# A nanobody against a Brevundimonas DUF2293 protein

The starting design is a 124-residue nanobody that sits against a mostly helical surface of a DUF2293 domain-containing protein from Brevundimonas, touching it with all three CDR loops. Every structure and every effect on binding described here comes from computation, not experiment.

Target sequence: MARRRKRKRSTFSEVEVREHISRHHQTCPAEFADAYALRIASRTWDPPTTLGHAVGLTIQNDVRHRFTDYDRLLRVPGLTRDEARLIVAGDVRSITRRWEEAG

Starting nanobody: QVQLQESGGGLVQAGGSLRLSCATSTHAFYTYSMAWFRQAPGKEREFVAVLRNIDDKTDYANSVKNRFTISRDNAKNTVYLQMNSLKPEDTAVYYCAAKTGTLDLRDPDEYDNWGQGTQVTVSS

Folding the sequences together gives this model.
Amino acid sequence: MARRRKRKRSTFSEVEVREHISRHHQTCPAEFADAYALRIASRTWDPPTTLGHAVGLTIQNDVRHRFTDYDRLLRVPGLTRDEARLIVAGDVRSITRRWEEAG
Amino acid sequence: QVQLQESGGGLVQAGGSLRLSCATSTHAFYTYSMAWFRQAPGKEREFVAVLRNIDDKTDYANSVKNRFTISRDNAKNTVYLQMNSLKPEDTAVYYCAAKTGTLDLRDPDEYDNWGQGTQVTVSS
Repeated sequence: MARRRKRKRSTFSEVEVREHISRHHQTCPAEFADAYALRIASRTWDPPTTLGHAVGLTIQNDVRHRFTDYDRLLRVPGLTRDEARLIVAGDVRSITRRWEEAG
Repeated sequence: QVQLQESGGGLVQAGGSLRLSCATSTHAFYTYSMAWFRQAPGKEREFVAVLRNIDDKTDYANSVKNRFTISRDNAKNTVYLQMNSLKPEDTAVYYCAAKTGTLDLRDPDEYDNWGQGTQVTVSS
């Protein structure tokens, strides 16, 4: 007998996302943390997405677009998306590491 | 985008000091590297100082190094330029500017957001 697979999408509450950010991204500014919690809670995540993975992906993507040269680099003719990501990777890491430091 | 408003310009004697302020919208200092540029009559806009958004590291034009200090006050959403030991050649309109990222911070063409400017006049 073949087992039936159930496909479930993970959802996360704003409260548990905020608590995760406060534990693991302690100096993330509160206004960004609130926005991330709302964004993460407003969608369904494909299993097996963990809360930590969802938070990490959301923060890294937002930091890349908001705080680095990434979007400007995407407008450079002949520069690929992967090249732009590499160019700004150090800045993304610097910002996210700063937010992981205890306040 | 970000709204920028300079203040604090005026007339000062050579050797004096002046502090410029640049009021920014909420979130500006997390999003933007913040810079000061200046333009004397008949000259190109020139870089003065920058404070990087990612780590608050600073850089200065050689002509102002050790005399000018860029800083910010997060509670007031304000960036400052403290100008000490002022010289007549510092006379210019001073502009606050903002860009995302850390590339090409000395290049005025890379900045998308500018204030209206504030006049600094240094008399001998």

Residues are numbered sequentially along each chain, not by an antibody scheme.

In CDR1, His27 hydrogen-bonds to target Glu31, Tyr30 lies against target Pro29 and Phe32, and Thr31 rests on target Phe67. In CDR2, Asn53 hydrogen-bonds to the backbone of target Phe67, Ile54 leans on target Asp91 and Ile95, and both offer backbone hydrogen bonds to target Arg98. CDR3 gathers around target Asp69, which forms a salt bridge with Lys99 and hydrogen bonds with the backbone of Thr102 and Leu103.

Each design is made from, and compared with, the best so far, which we call the incumbent.

## CDR3 beside the target's Asp69

Our model estimates that Gly101Tyr, in CDR3, diminishes binding. The glycine only grazes target Phe67, Thr68 and Asp69, and with tyrosine the complex cannot be modelled reliably. A lightly touching glycine can look like spare room, but it may be there because the backbone passes close to the target.

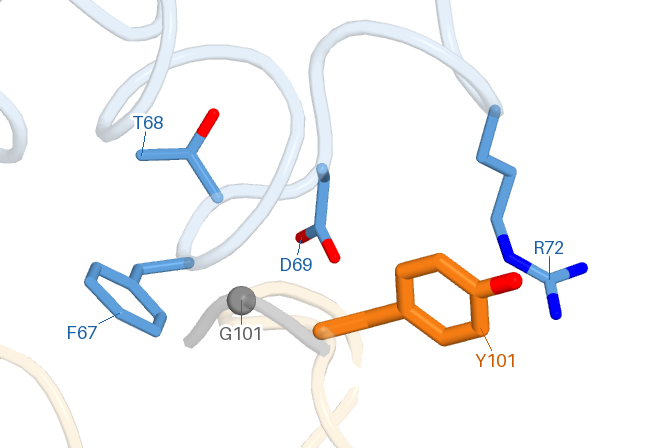
Gly101Tyr beside target Phe67, Thr68, Asp69 and Arg72, with the old side chain gray, the new one orange and target residues blue. Dashes in these pictures mark polar contacts in a single prediction; the description keeps to bonds found in a majority of the models.

At the same position, Gly101Arg is a predicted affinity-reducing change. Arginine could in principle pair with target Asp69, yet no dependable placement emerges. Since an aromatic and a charged side chain fare alike, the likely problem is bulk, or the loss of glycine's backbone freedom.

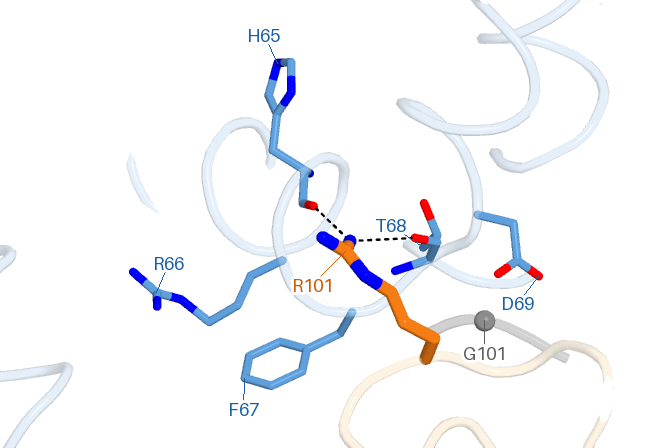
Gly101Arg with the target stretch from His65 to Asp69.

Carrying Leu103Tyr, further along CDR3, the modelled complex appears less stable than the incumbent. Leucine both lies against target Asp69 and hydrogen-bonds to it through the backbone. The tyrosine design's position is uncertain, perhaps because a rigid ring fits poorly there. The starting design remains the incumbent.

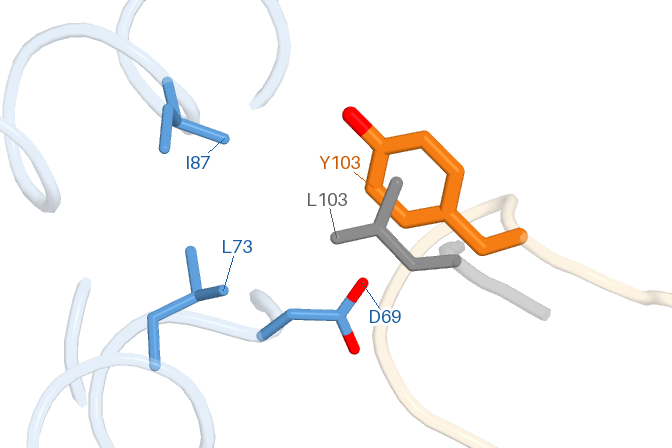
Leu103Tyr near target Asp69, Leu73 and Ile87.

## The CDR1 side of the interface

Tyr30Glu, in CDR1, may render the binder more potent, according to the prediction. Where tyrosine lay against target Pro29 and Phe32, glutamate lies along target Arg98 and hydrogen-bonds to target Trp99. An acid plausibly suits this spot, with a positive charge and an indole hydrogen-bond donor side by side.

Other loops gain packing too: Ile54 on target Ser94, Thr102 on target Asp91, and Leu103 on target Leu73. This design becomes the incumbent, and Glu30 is carried forward.

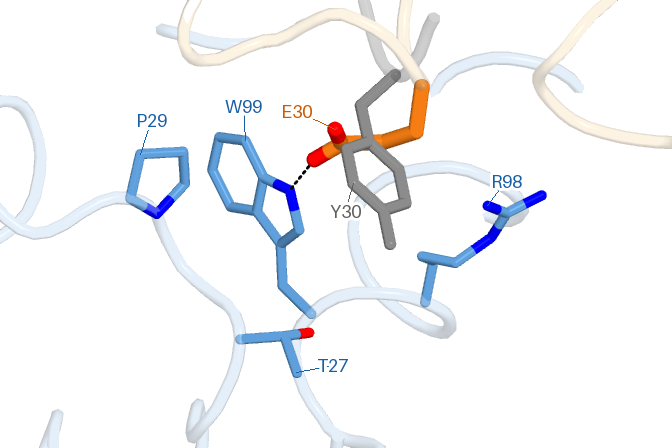
Tyr30Glu with target Thr27, Pro29, Arg98 and Trp99, the old binder laid onto the new pose.

## CDR3 and its neighbouring loops

Our model estimates that Glu30Thr in CDR1, together with Leu103Asn in CDR3, sharply diminishes binding. No trustworthy arrangement is found. Threonine lacks the charge and reach that glutamate brings to target Arg98 and Trp99, while asparagine puts a polar amide where leucine met target Asp69 and Leu73. Either could be responsible, and the incumbent stays.

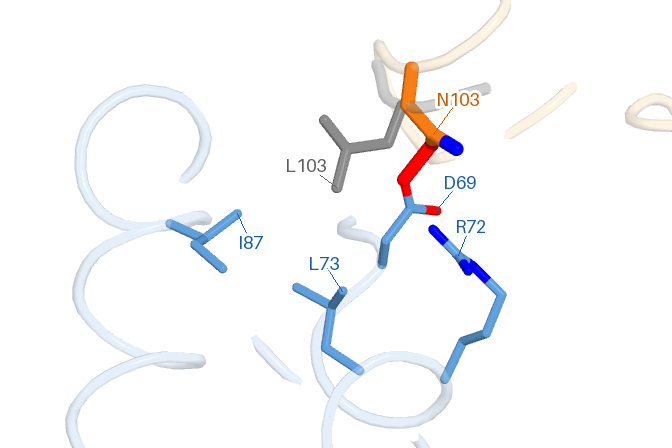
Leu103Asn among target Asp69, Arg72, Leu73 and Ile87.

The CDR3 pair Leu103Phe and Asp104Asn is predicted to be strongly affinity-reducing. In the incumbent, Asp104 forms a salt bridge with target Arg72, which a neutral amide cannot preserve. Phenylalanine also brings a ring back to position 103. Both are reasonable suspects, but the binder is not placed firmly enough to separate them.

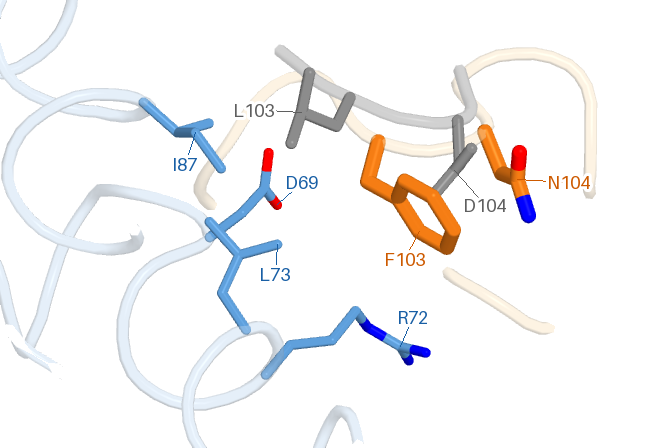
Leu103Phe and Asp104Asn near target Asp69, Arg72, Leu73 and Ile87.

Carrying Arg52Trp in CDR2 and Thr102Tyr in CDR3, the modelled complex appears much less stable than the incumbent. Arg52 has no lasting contact with the target, whereas Thr102 hydrogen-bonds to target Asp69 through its backbone and also bonds to and rests on target Asp91. The new geometry is unresolved. Tyrosine may crowd the space between those acids, or tryptophan may disturb the binder's own loops.

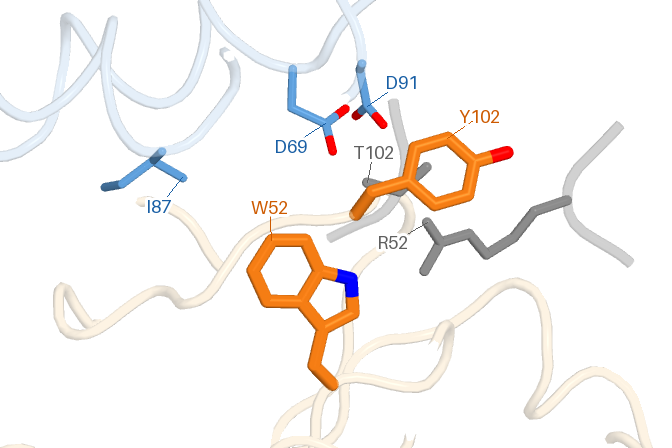
Thr102Tyr and Arg52Trp, with target Asp69, Ile87 and Asp91.

Ile54Leu, in CDR2, is expected to leave the binder less potent than the incumbent. Leucine keeps the packing on target Ser94 and Ile95 but loses target Asp91. The backbone hydrogen bonds from binder positions 53 and 54 to target Arg98 also disappear. The binder's framework Arg72 no longer sits near that like-charged arginine, but any relief is apparently insufficient.

These two side chains are isomers, so shape is the likely issue: isoleucine's branch next to the backbone may help hold CDR2 against the helix. Ile54 is retained.

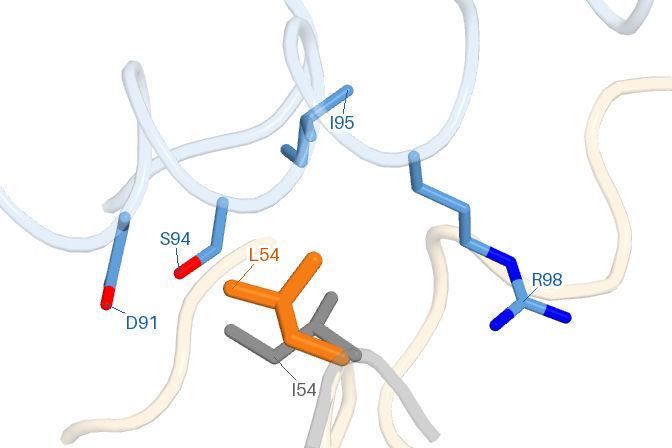
Ile54Leu against target Asp91, Ser94, Ile95 and Arg98.

Our model estimates that Thr100Leu with Thr102Arg, both in CDR3, greatly diminishes binding. Thr100 rests on target Phe67 in the incumbent, so a greasier residue seems reasonable, as does an arginine near target Asp69 and Asp91. Yet the model settles on no clear complex. Both side chains grow, and matching chemistry may be of little use without room.

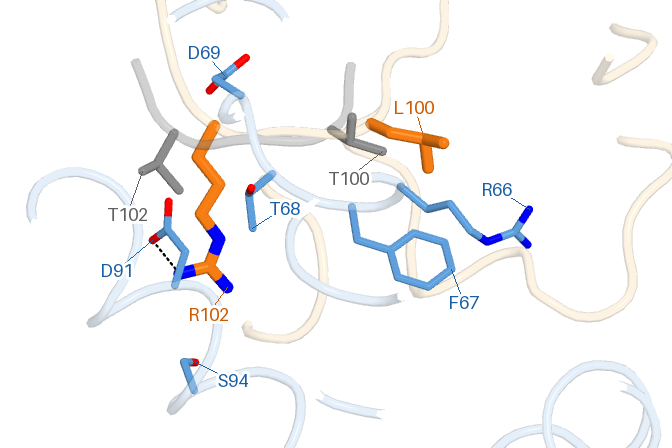
Thr100Leu and Thr102Arg with target Arg66 to Asp69, Asp91 and Ser94.

Thr31Phe in CDR1, combined with Thr102Val in CDR3, is a predicted affinity-reducing change. Thr31 fits against target Phe67 and Ile95, where a phenyl ring may be too large. Valine keeps threonine's shape but has no hydroxyl to offer target Asp91. With the binder's placement in doubt, we cannot assign the loss to either mutation.

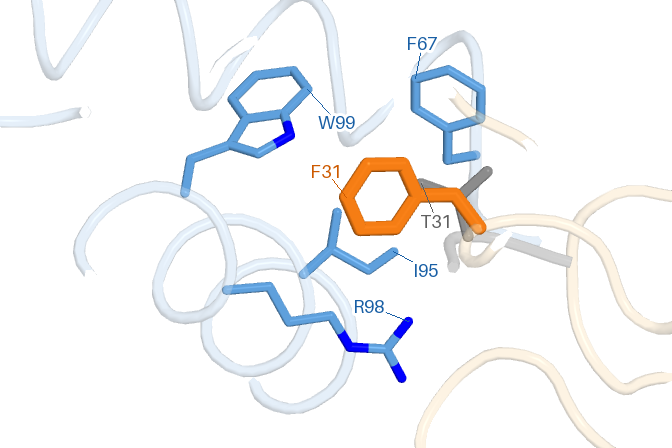
Thr31Phe beside target Phe67, Ile95, Arg98 and Trp99.

Carrying Thr102Lys and Asp104Tyr in CDR3, the modelled complex appears far less stable than the incumbent. Lysine puts a long chain where compact threonine met target Asp91, and tyrosine removes the charge that paired with target Arg72. No reliable structure shows which matters more. The Tyr30Glu design remains the incumbent.

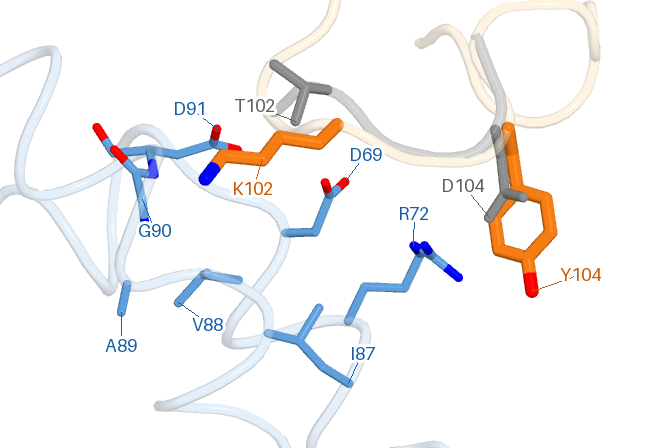
Asp104Tyr and Thr102Lys laid onto the earlier design's pose, with target Asp69, Arg72 and Ile87 to Asp91.

## The aromatic patch around the target's Phe67

Thr31Pro in CDR1, with Thr100Gly in CDR3, is predicted to make the binder more potent. Threonine at 31 touched target Phe67 and Ile95, while proline nestles among target Phe32, Phe67 and Trp99. Its compact, nonpolar ring is a natural partner for aromatic faces. Gly100 gives up threonine's packing on Phe67 and merely brushes the target from Arg66 to Asp69.

Around them, Glu30 gains a salt bridge with target Arg98, Tyr32 reaches target Phe67, and Thr26 meets target Glu31. Losses include the hydrogen bond from His27 to target Glu31 and Ile54's contact with target Ser94. The two mutations may let the loops settle more closely, though neither can be credited alone. Both pass into the new incumbent.

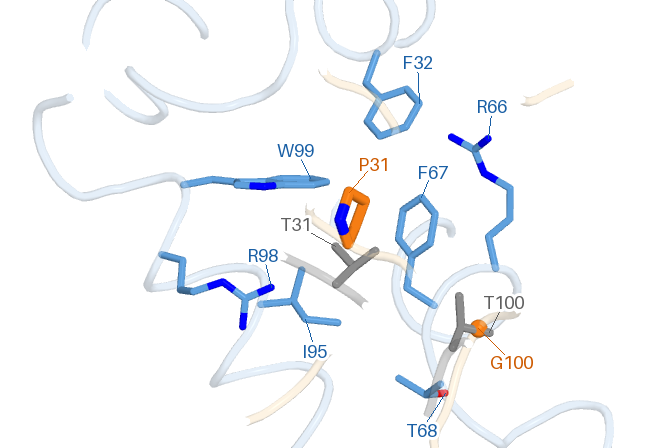
Thr31Pro and Thr100Gly with target Phe32, Arg66, Phe67, Thr68, Ile95, Arg98 and Trp99.

Our model estimates that Ala28Tyr in CDR1, with Ile54Asp in CDR2, severely diminishes binding. Alanine touched target Phe32; tyrosine instead lies on target Pro29 and Trp99 and hydrogen-bonds to the latter. Meanwhile Glu30 loses its own bond to Trp99, and Pro31 loses target Phe32, so the ring may be displacing its neighbours.

Asp54 makes no persistent contact, abandoning target Asp91 and Ile95. An acid is probably a poor match for another acid and a hydrophobic side chain. Neither mutation is kept.

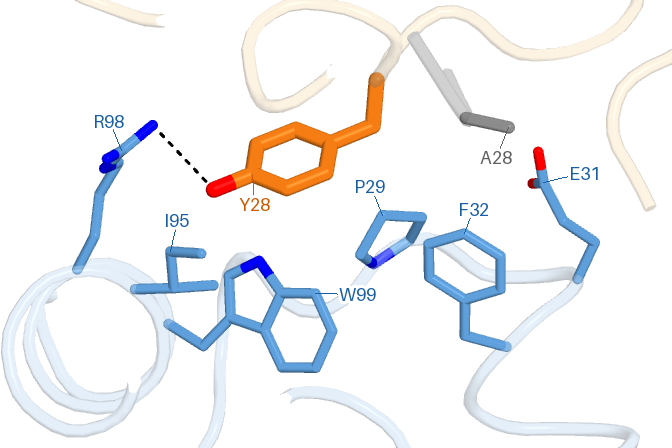
Ala28Tyr among target Pro29, Glu31, Phe32, Ile95, Arg98 and Trp99.

The CDR1 pair Ala28Phe and Pro31Ser is also computed to be strongly affinity-reducing. Phenylalanine spreads across target Pro29, Phe32, Phe67 and Trp99. Serine keeps Phe67 and hydrogen-bonds to target Arg98, but lacks proline's contacts with Phe32 and Trp99. Glu30 loses both its salt bridge and its hydrogen bond.

Both designs with a ring at 28 thus cost Glu30 its bond to target Trp99. Each carries a second mutation, but together they suggest that added packing can come at a neighbour's expense.

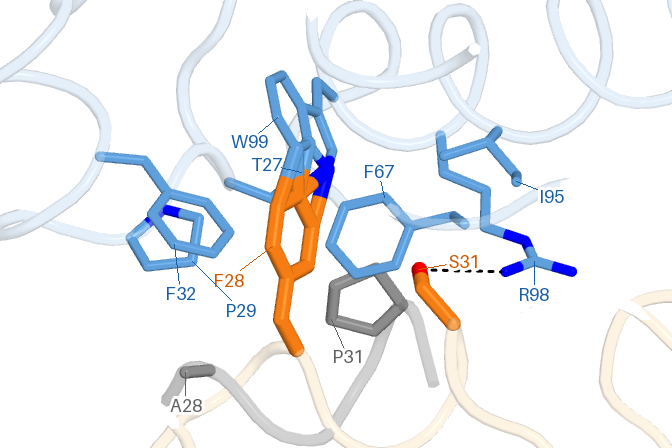
Pro31Ser and Ala28Phe with target Pro29, Phe32, Phe67, Arg98 and Trp99.

## Backbone contacts of CDR2 and CDR3

Carrying Asn53His in CDR2 and Lys99Phe in CDR3, the modelled complex appears much less stable than the incumbent. Histidine preserves asparagine's hydrogen bonds to target Phe67 and Arg98. Lys99 only just reaches target Asp69 in this incumbent, and phenylalanine finds no regular partner.

New backbone hydrogen bonds link Ala28 to target Glu31 and Gly100 to target Thr68, while CDR1 loses packing on target Glu31, Phe32 and Trp99. That loosening, or removing a positive charge near Asp69, may contribute. The incumbent is unchanged.

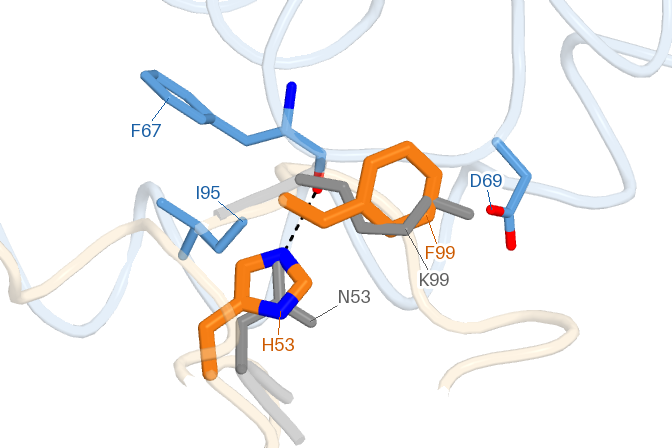
Asn53His and Lys99Phe with target Phe67, Asp69 and Ile95.

Thr102Met with Leu103Val, in CDR3, is expected to render the binder far less potent. Methionine keeps the backbone hydrogen bond to target Asp69. Valine still touches Asp69 and adds target Arg72, but loses leucine's backbone bond to Asp69, possibly because its branching shifts the loop. Thr26 and Ala28 also lose their packing on the target. These modest changes do not fully explain so large a drop, and the pair is set aside.

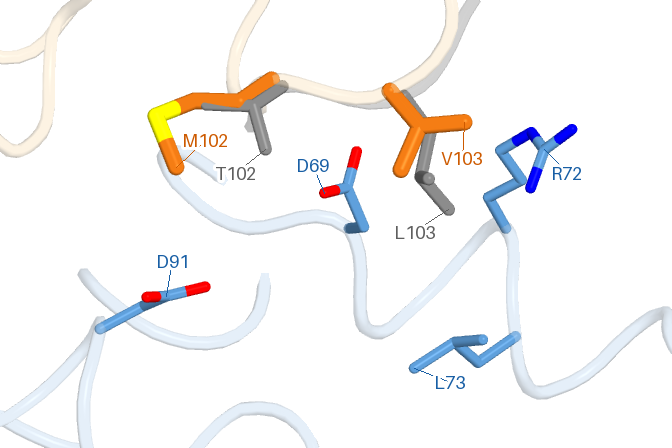
Leu103Val and Thr102Met near target Asp69, Arg72, Leu73 and Asp91.

Our model estimates that Phe29Leu in CDR1, with Thr102Val in CDR3, boosts binding. Neither phenylalanine nor leucine at 29 makes sustained contact with the target. Valine retains the backbone bond to target Asp69, which is threonine's only steady contact in this incumbent. Ala28 gains a backbone hydrogen bond to target Glu31, while Thr26 loses its packing there.

The contacts say little about why this helps. Valine at 102 is evidently acceptable here, which casts suspicion on Thr31Phe in the earlier pairing, although the backgrounds differ. This design becomes the incumbent.

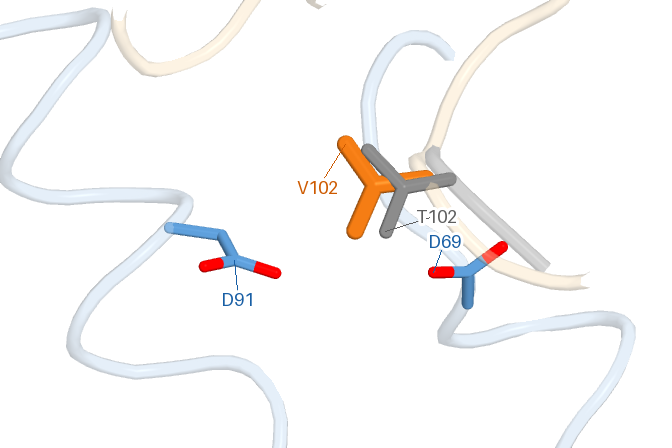
Thr102Val beside target Asp69 and Asp91.

## What the target asks of a binder

That last incumbent is the best design overall, carrying Phe29Leu, Tyr30Glu, Thr31Pro, Thr100Gly and Thr102Val. It is predicted to bind far better than the start, with a confidently modelled interface.

Final nanobody: QVQLQESGGGLVQAGGSLRLSCATSTHALEPYSMAWFRQAPGKEREFVAVLRNIDDKTDYANSVKNRFTISRDNAKNTVYLQMNSLKPEDTAVYYCAAKGGVLDLRDPDEYDNWGQGTQVTVSS

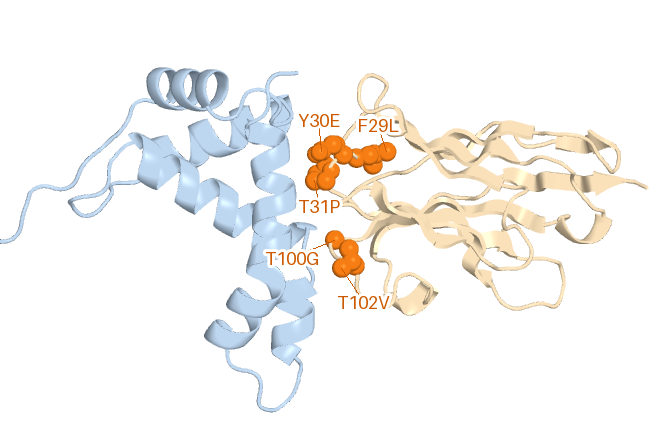
The final complex, with the target pale blue, the binder pale orange and the side chains that differ from the start as orange spheres.

In CDR1, the predictions favor an acid at 30 to engage target Arg98 and Trp99, the one improvement traced to a single mutation. They also favor compact residues, Ala28 and Pro31, against the patch formed by target Phe32, Phe67 and Trp99. In CDR2, they favor keeping Asn53 for its hydrogen bonds and isoleucine at 54 against target Asp91 and Ile95.

In CDR3, they favor small residues that let the backbone approach: glycine at 100, Gly101 bonding to the backbone of target Phe67, and valine or threonine at 102. Leucine suits 103, sharing with 102 the backbone hydrogen bonds to target Asp69. Complementary charges complete the modelled interface, with Lys99 pairing with target Asp69, and Asp104 and Glu110 with target Arg72.

The predictions disfavor bulk at 101, tyrosine at 103 and even leucine at 54. Paired mutations argue less directly against aromatic rings at 28 and 31, large side chains at 102, and removing the charges at 30, 99 or 104.